# Editing a minibinder against a 2'-5' RNA ligase family protein

The target is a 2'-5' RNA ligase family protein from the Bacteroidota/Chlorobiota group: MLSDSEPHTSGYSVWLTFGRAEKELAKLIAQLSRRLNTPVFRPHITLAGQINAGSRSLLEITSWLASVTDPFKVRCTQFGSEPSWFRTLFLEVALSTPLRDLRKLTEKHLPLANPSFLPHISLVYGNLEDKTRNQIISELDSMLPFSADVTAITIMKTEGPAPVWHPIKEFELGN

The starting binder has 66 residues: MKKNFIKRLIIKIFIKYNYGKGGNLKEITIKEFEEIYKDVKKEFGDNADREDVFKFLKKKYPKYFE

On the target, one helix presents Ile61, Trp64, Ser67 and Val68, followed by loop residues Thr69 and Asp70. Another presents Asp101, Lys104, Leu105, Lys108 and His109, while Gly174 and Asn175 end the chain. The binder meets this site with two helices and adjoining loops.

All structures and binding effects here come from computation, not from experiments. Each variant is compared with the parent sequence, the best design up to that point.

## Ile11→Met

Q: What does Ile11→Met do in the binder's first helix?

A: It is predicted to be advantageous, and Met11 joins the parent sequence. Both side chains touch target Trp64, Val68 and Leu105. With the partners unchanged, flexible, unbranched methionine may simply fit this hydrophobic patch better.

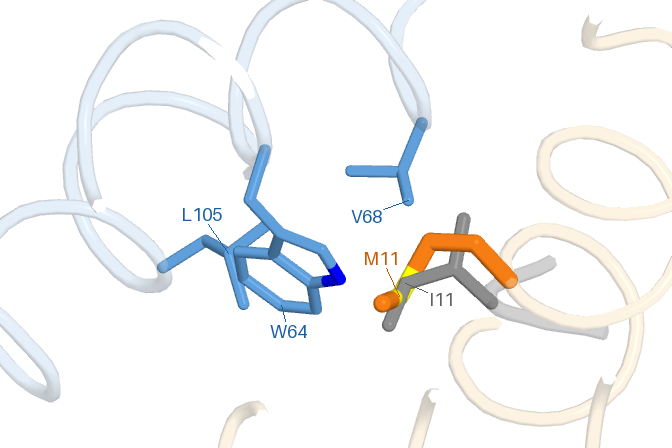
Ile11→Met beside Trp64, Val68 and Leu105, with the old side chain gray, the new one orange and target residues blue. In every panel, a dashed line is a polar contact in that particular model; the text counts only contacts that most of the models share.

## Glu34→Asn

Q: Does Glu34→Asn, in the second helix, matter?

A: The edit is predicted to be tolerated, and the parent sequence stays. Either residue only grazes target Trp64, so there is apparently little to lose.

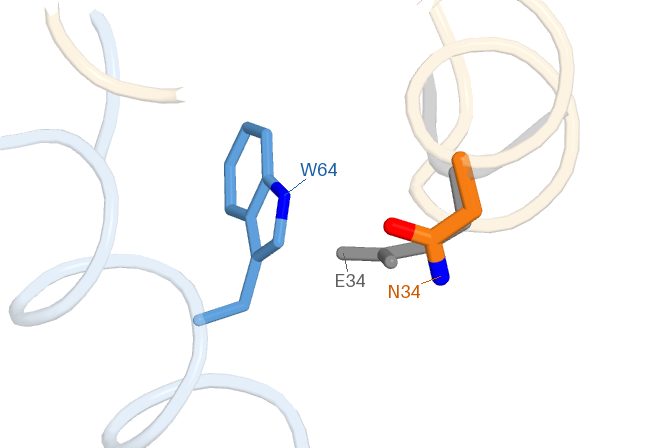
Glu34→Asn beside target Trp64.

## Ile28→Arg

Q: How does the loop edit Ile28→Arg fare?

A: It is predicted to be severely damaging. Ile28 merely brushes target His109, yet with arginine the binder cannot be placed with confidence. That faint contact does not explain the result; isoleucine may support the binder's own fold.

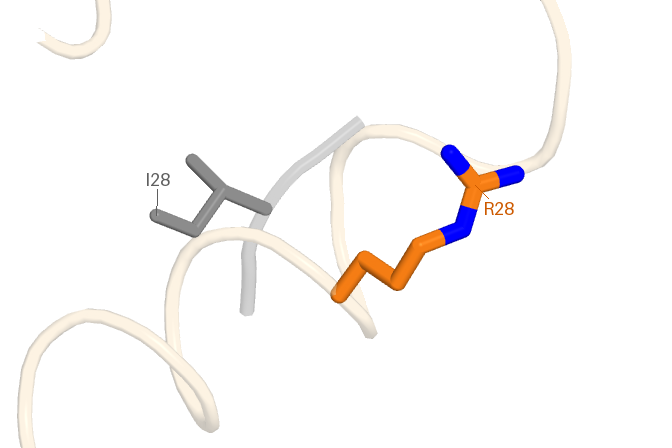
Ile28→Arg, with no target residue near enough to draw.

## Lys2→Arg/Arg8→Gln

Q: What follows from Lys2→Arg/Arg8→Gln, near the binder's N-terminus?

A: The variant is predicted to bind far worse. Arg8 lies along target Val68, Thr69, Asp70 and Gly174, forming a salt bridge with Asp70 and a hydrogen bond to the Asn175 backbone. Shorter, neutral Gln8 loses those bonds and the Gly174 contact.

Position 2 trades its contact with target Asn175 for a salt bridge to Asp70. That seems a poor substitute, although the edits cannot be judged separately.

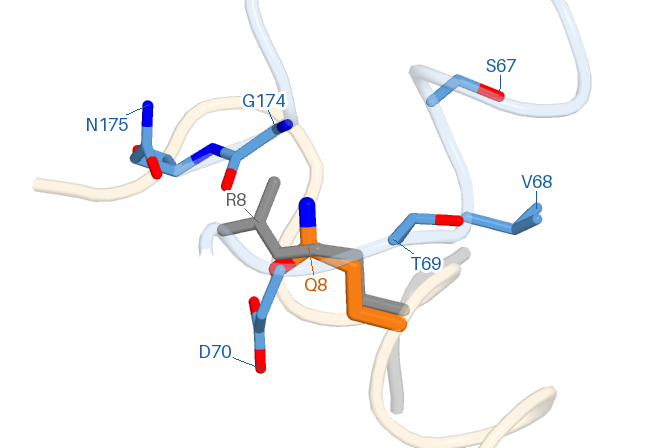
Arg8→Gln among target Ser67, Val68, Thr69, Asp70, Gly174 and Asn175.

## Leu25→Ile

Q: And Leu25→Ile, in the loop between the helices?

A: Predicted binding is about the same, so leucine remains. Leu25 skims target Leu105 and Lys108, whereas Ile25 rests against Lys104 and Leu105, and the binder's Gly23 backbone gains a hydrogen bond to Lys104. Added contacts need not bring an advantage.

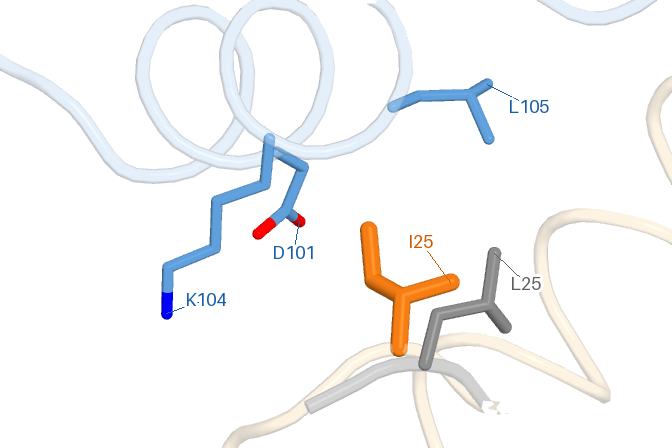
Leu25→Ile near target Asp101, Lys104 and Leu105.

## Asn4→Gln

Q: What does one extra methylene do in Asn4→Gln?

A: It is predicted to be very damaging. Both residues touch target Ser67 and Asn175, but only Asn4 hydrogen-bonds to the Asn175 backbone, including through its own backbone. The longer side chain probably upsets this close pairing.

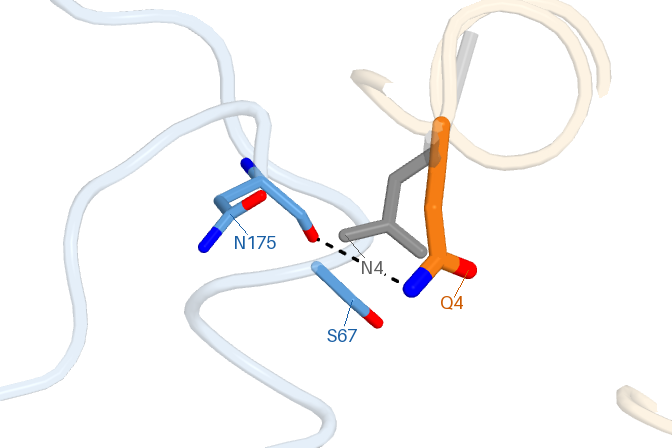
Asn4→Gln beside target Ser67 and Asn175.

## Lys7→Arg/Lys26→Pro

Q: How does the binder take Lys7→Arg/Lys26→Pro?

A: This variant is predicted to bind better and becomes the parent sequence. Lys7 only grazes target Ser67 and Val68, while Arg7 settles against Ser67. Pro26 brushes target Lys108, where Lys26 has no lasting contact.

Binder Leu25 gains contact with target Lys104 and Leu105, and binder Glu27 a salt bridge with Lys108. Meanwhile, binder Asn4 loses a hydrogen bond to Asn175, and Tyr19 leaves Lys104. Proline may steady the loop, but neither edit can claim the gain alone.

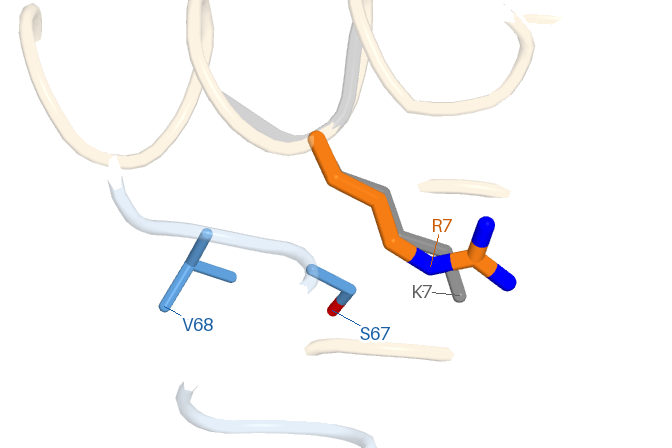
Lys7→Arg beside target Ser67 and Val68.

## Lys2→Tyr/Glu34→Arg

Q: What comes of Lys2→Tyr/Glu34→Arg?

A: Predicted binding is worse. Tyr2 keeps the contact with target Asn175. In the current parent sequence, Glu34 touches and hydrogen-bonds to target Trp64; Arg34 instead forms a salt bridge with target Glu60. Binder Arg8 also loses a hydrogen bond to the Gly174 backbone. The new charge pair apparently does not cover the costs, whichever edit causes them.

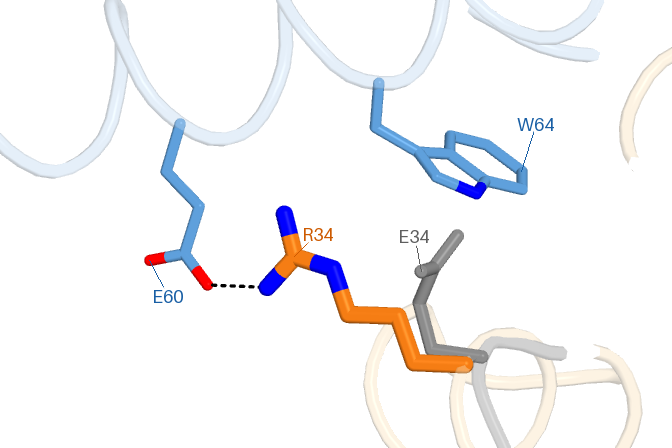
Glu34→Arg near target Glu60 and Trp64.

## Asn4→Thr/Ile15→Lys

Q: What about Asn4→Thr/Ile15→Lys?

A: The pair is predicted to be tolerated, but is not carried forward. Compact Thr4 preserves the backbone pairing with target Asn175 and adds a hydrogen bond there. Lys15 forms a salt bridge with target Asp101, which Ile15 only brushes. However, binder Arg8 loses its hydrogen bonds to the Gly174 and Asn175 backbones, so gains and losses may cancel.

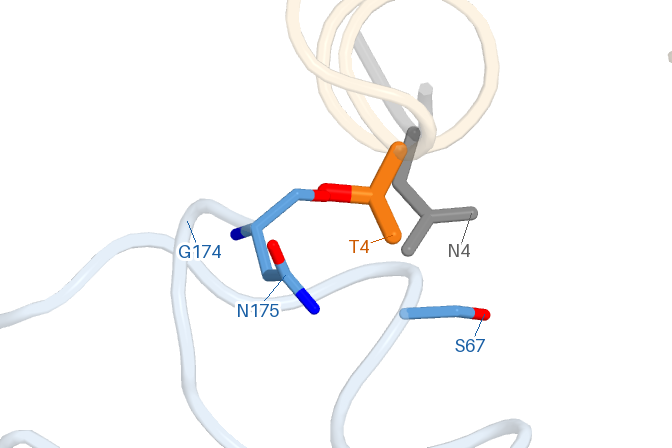
Asn4→Thr near target Ser67, Gly174 and Asn175.

## Glu27→Asn

Q: Does the loop edit Glu27→Asn make a difference?

A: It is predicted to be neutral, leaving the parent sequence unchanged. Glu27's salt bridge with target Lys108 disappears, and Asn27 finds no stable partner. Surface salt bridges compete with water, which may be why this one counts for little.

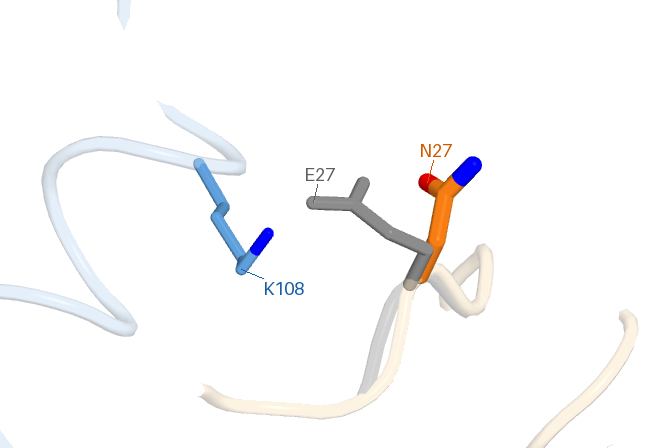
Glu27→Asn beside target Lys108.

## Arg7→Tyr/Tyr19→Trp

Q: How do the aromatic edits Arg7→Tyr/Tyr19→Trp fare?

A: The variant is predicted to bind much worse. Tyr7 extends beyond target Ser67 to Trp64 and Val68. Trp19 gives up tyrosine's hydrogen bond to target Asp101 while spreading over Asp101, Lys104, Leu105 and Lys108.

Binder Ile30 reaches target Glu60, but the hold on target Asn175 changes: Lys2 loses contact, Arg8 loses its hydrogen bond, and Asn4 exchanges its backbone pairing for another hydrogen bond. The bulkier rings may shift the whole binder.

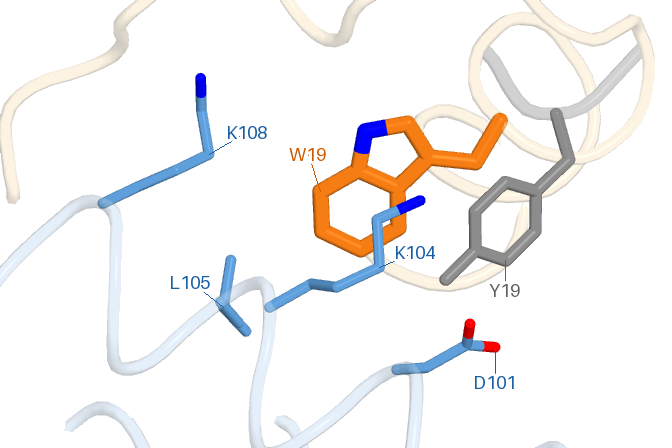
Tyr19→Trp near target Asp101, Lys104, Leu105 and Lys108, with the old binder laid onto the new pose.

## Arg7→Phe

Q: What does Arg7→Phe do by itself?

A: It is predicted to be strongly damaging. Like tyrosine, Phe7 adds target Trp64 and Val68 to the Ser67 contact. Binder Asn4 loses its backbone pairing with Asn175, Ile30 leaves His109, and Glu34 loses its hydrogen bond to Trp64. A ring here seems to wedge into the hydrophobic patch at the expense of contacts elsewhere.

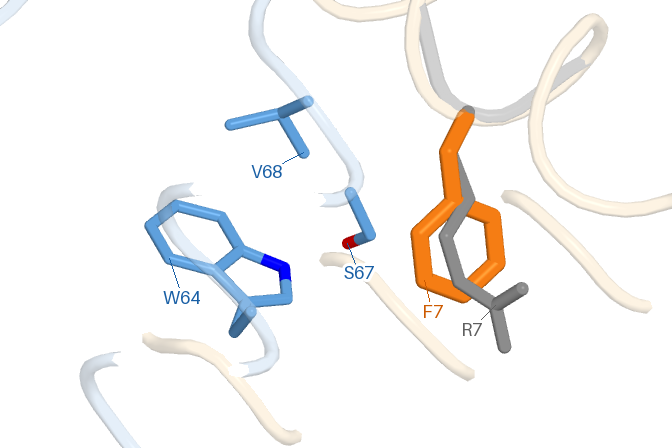
Arg7→Phe beside target Trp64, Ser67 and Val68.

## Leu25→Phe/Ile30→Phe

Q: What is the effect of Leu25→Phe/Ile30→Phe?

A: The variant is predicted to bind worse. Phe25 adds target Lys108 to leucine's partners Asp101, Lys104 and Leu105. Phe30 keeps target Ile61, Trp64 and His109, adding a backbone hydrogen bond to His109.

Farther away, binder Asn4 gains a hydrogen bond to Asn175, but Lys2 leaves that residue and Arg8 loses its bond to Gly174. Extra bulk at either position may disturb the overall fit.

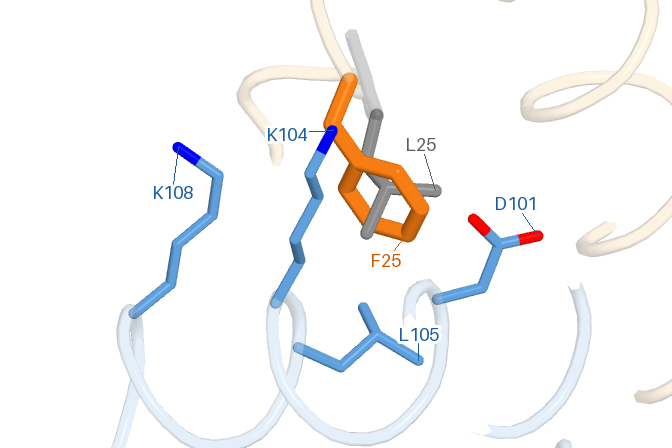
Leu25→Phe near target Asp101, Lys104, Leu105 and Lys108.

## Asp49→Lys

Q: Does the charge reversal Asp49→Lys register?

A: No appreciable change is predicted, and aspartate stays. Neither residue makes lasting contact with the target from this loop, which probably explains the indifference.

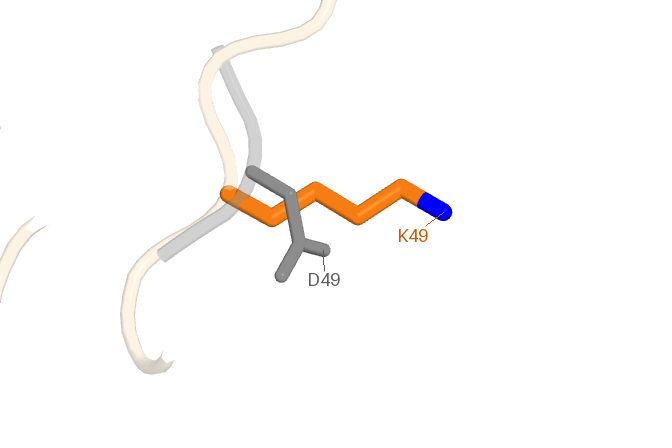
Asp49→Lys, with no target residue near enough to draw.

## Phe33→Val

Q: What happens with Phe33→Val in the second helix?

A: Binding is predicted to be far worse. Phe33 covers target Trp64 and Val68, while Val33 reaches only Trp64. Binder Met11 also loses Trp64, suggesting that the ring helps organize the hydrophobic cluster.

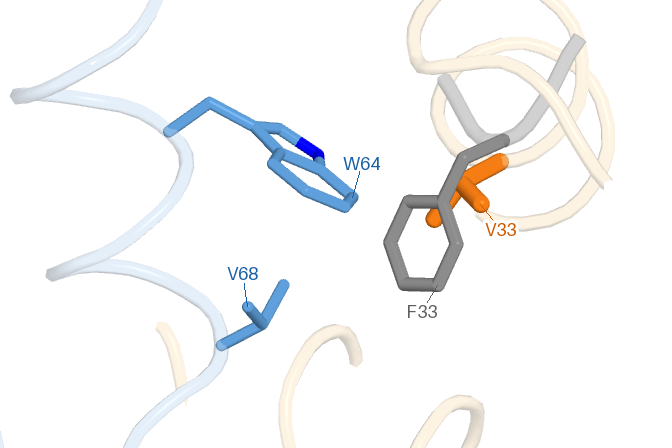
Phe33→Val beside target Trp64 and Val68.

## Asn4→Arg/Lys12→Phe

Q: Where does Asn4→Arg/Lys12→Phe lead?

A: It is predicted to be highly damaging. Arg4 still touches target Ser67 and Asn175 and hydrogen-bonds to the Glu172 and Asn175 backbones, but the backbone-to-backbone pairing is gone. Phe12 forfeits lysine's salt bridge with target Asp70 and finds no steady replacement. Binder Lys2 and Arg8 also lose interactions with Asn175. Either edit, or both, could be responsible.

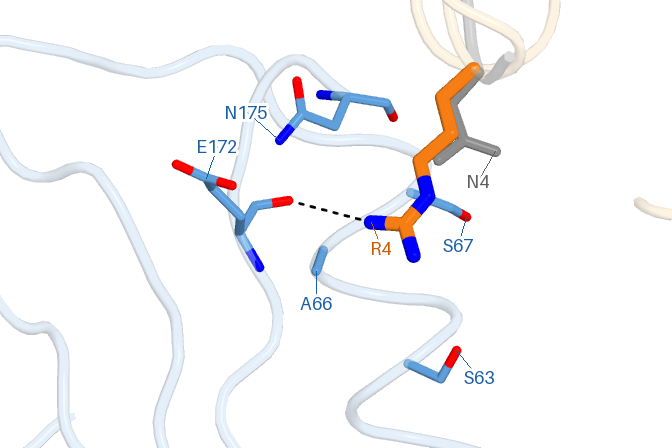
Asn4→Arg near target Ser63, Ala66, Ser67, Glu172 and Asn175.

## Tyr19→Lys/Leu25→Val

Q: What do we get from Tyr19→Lys/Leu25→Val?

A: The pair is predicted to be advantageous and enters the parent sequence. Lys19 replaces tyrosine's contact and hydrogen bond to target Asp101 with a salt bridge. Val25, though smaller than leucine, keeps target Asp101, Lys104 and Leu105 and adds Lys108.

Binder Ile28 gains a backbone hydrogen bond to target His109 as Ile30 leaves it. Complementary charge and a more closely seated loop are both plausible reasons, and this variant cannot separate them.

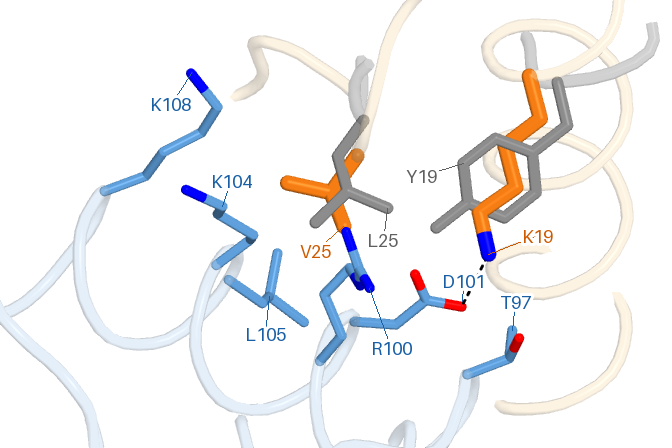
Tyr19→Lys/Leu25→Val near target Thr97, Arg100, Asp101, Lys104, Leu105 and Lys108.

## Met11→Gln/Phe33→Ser

Q: How do the polar edits Met11→Gln/Phe33→Ser fare?

A: Worse binding is predicted. Gln11 keeps target Val68 but loses Trp64 and Leu105. Ser33 loses Val68, though it touches and hydrogen-bonds to Trp64. Binder Glu34 loses its own bond to Trp64, while Asn4 gains one to Asn175.

Polar groups probably cover this hydrophobic patch poorly. The contacts do not clearly explain why the setback is smaller than with Phe33→Val.

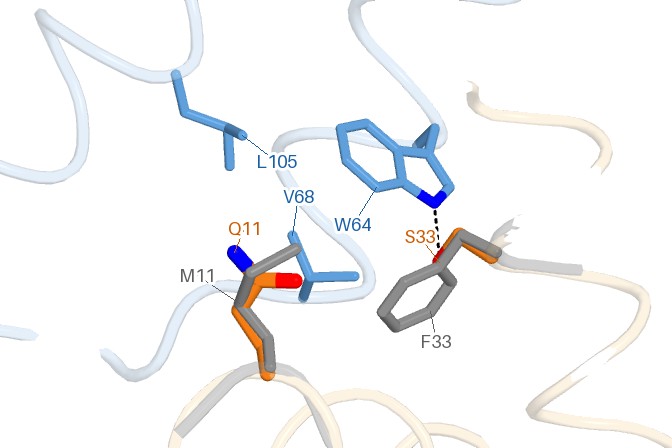
Met11→Gln/Phe33→Ser beside target Trp64, Val68 and Leu105.

## The resulting design

The best design overall carries Lys7→Arg/Ile11→Met/Tyr19→Lys/Leu25→Val/Lys26→Pro: MKKNFIRRLIMKIFIKYNKGKGGNVPEITIKEFEEIYKDVKKEFGDNADREDVFKFLKKKYPKYFE

It is predicted to bind far better than the starting binder, and its interface is modelled with confidence.

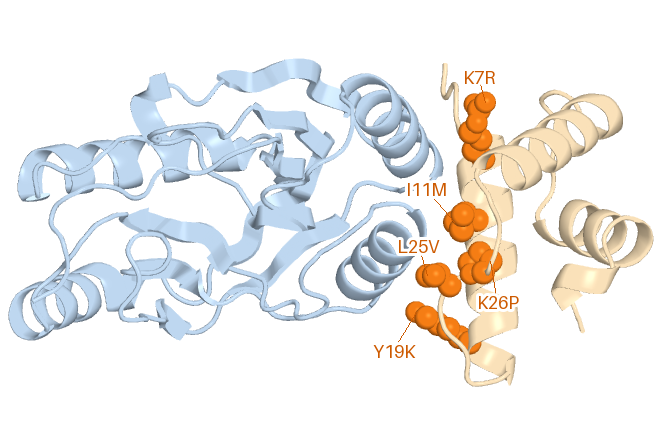
The final complex, with the target pale blue, the binder pale orange and side chains that differ from the start as orange spheres.

## What this target wants

The predictions favor hydrophobic cover for target Ile61, Trp64, Val68 and Leu105, supplied by binder Met11, Ile30 and the ring of Phe33. Around target Asp70 and the chain's end, they favor Arg8, with Lys12 alongside, and a compact polar residue at position 4, asparagine or perhaps threonine, that preserves backbone pairing with Asn175.

Binder Lys19 opposite target Asp101 is favored together with Val25, and Arg7 against target Ser67 together with Pro26. Binder positions 27 and 49 appear more forgiving.

The predictions argue against rings at binder position 7, long side chains at 4, arginine at 28, paired phenylalanines at 25 and 30, and shrinking Phe33 or making the hydrophobic cluster polar. New contacts tend to disappoint when they come at the cost of the backbone pairing with the target's tail.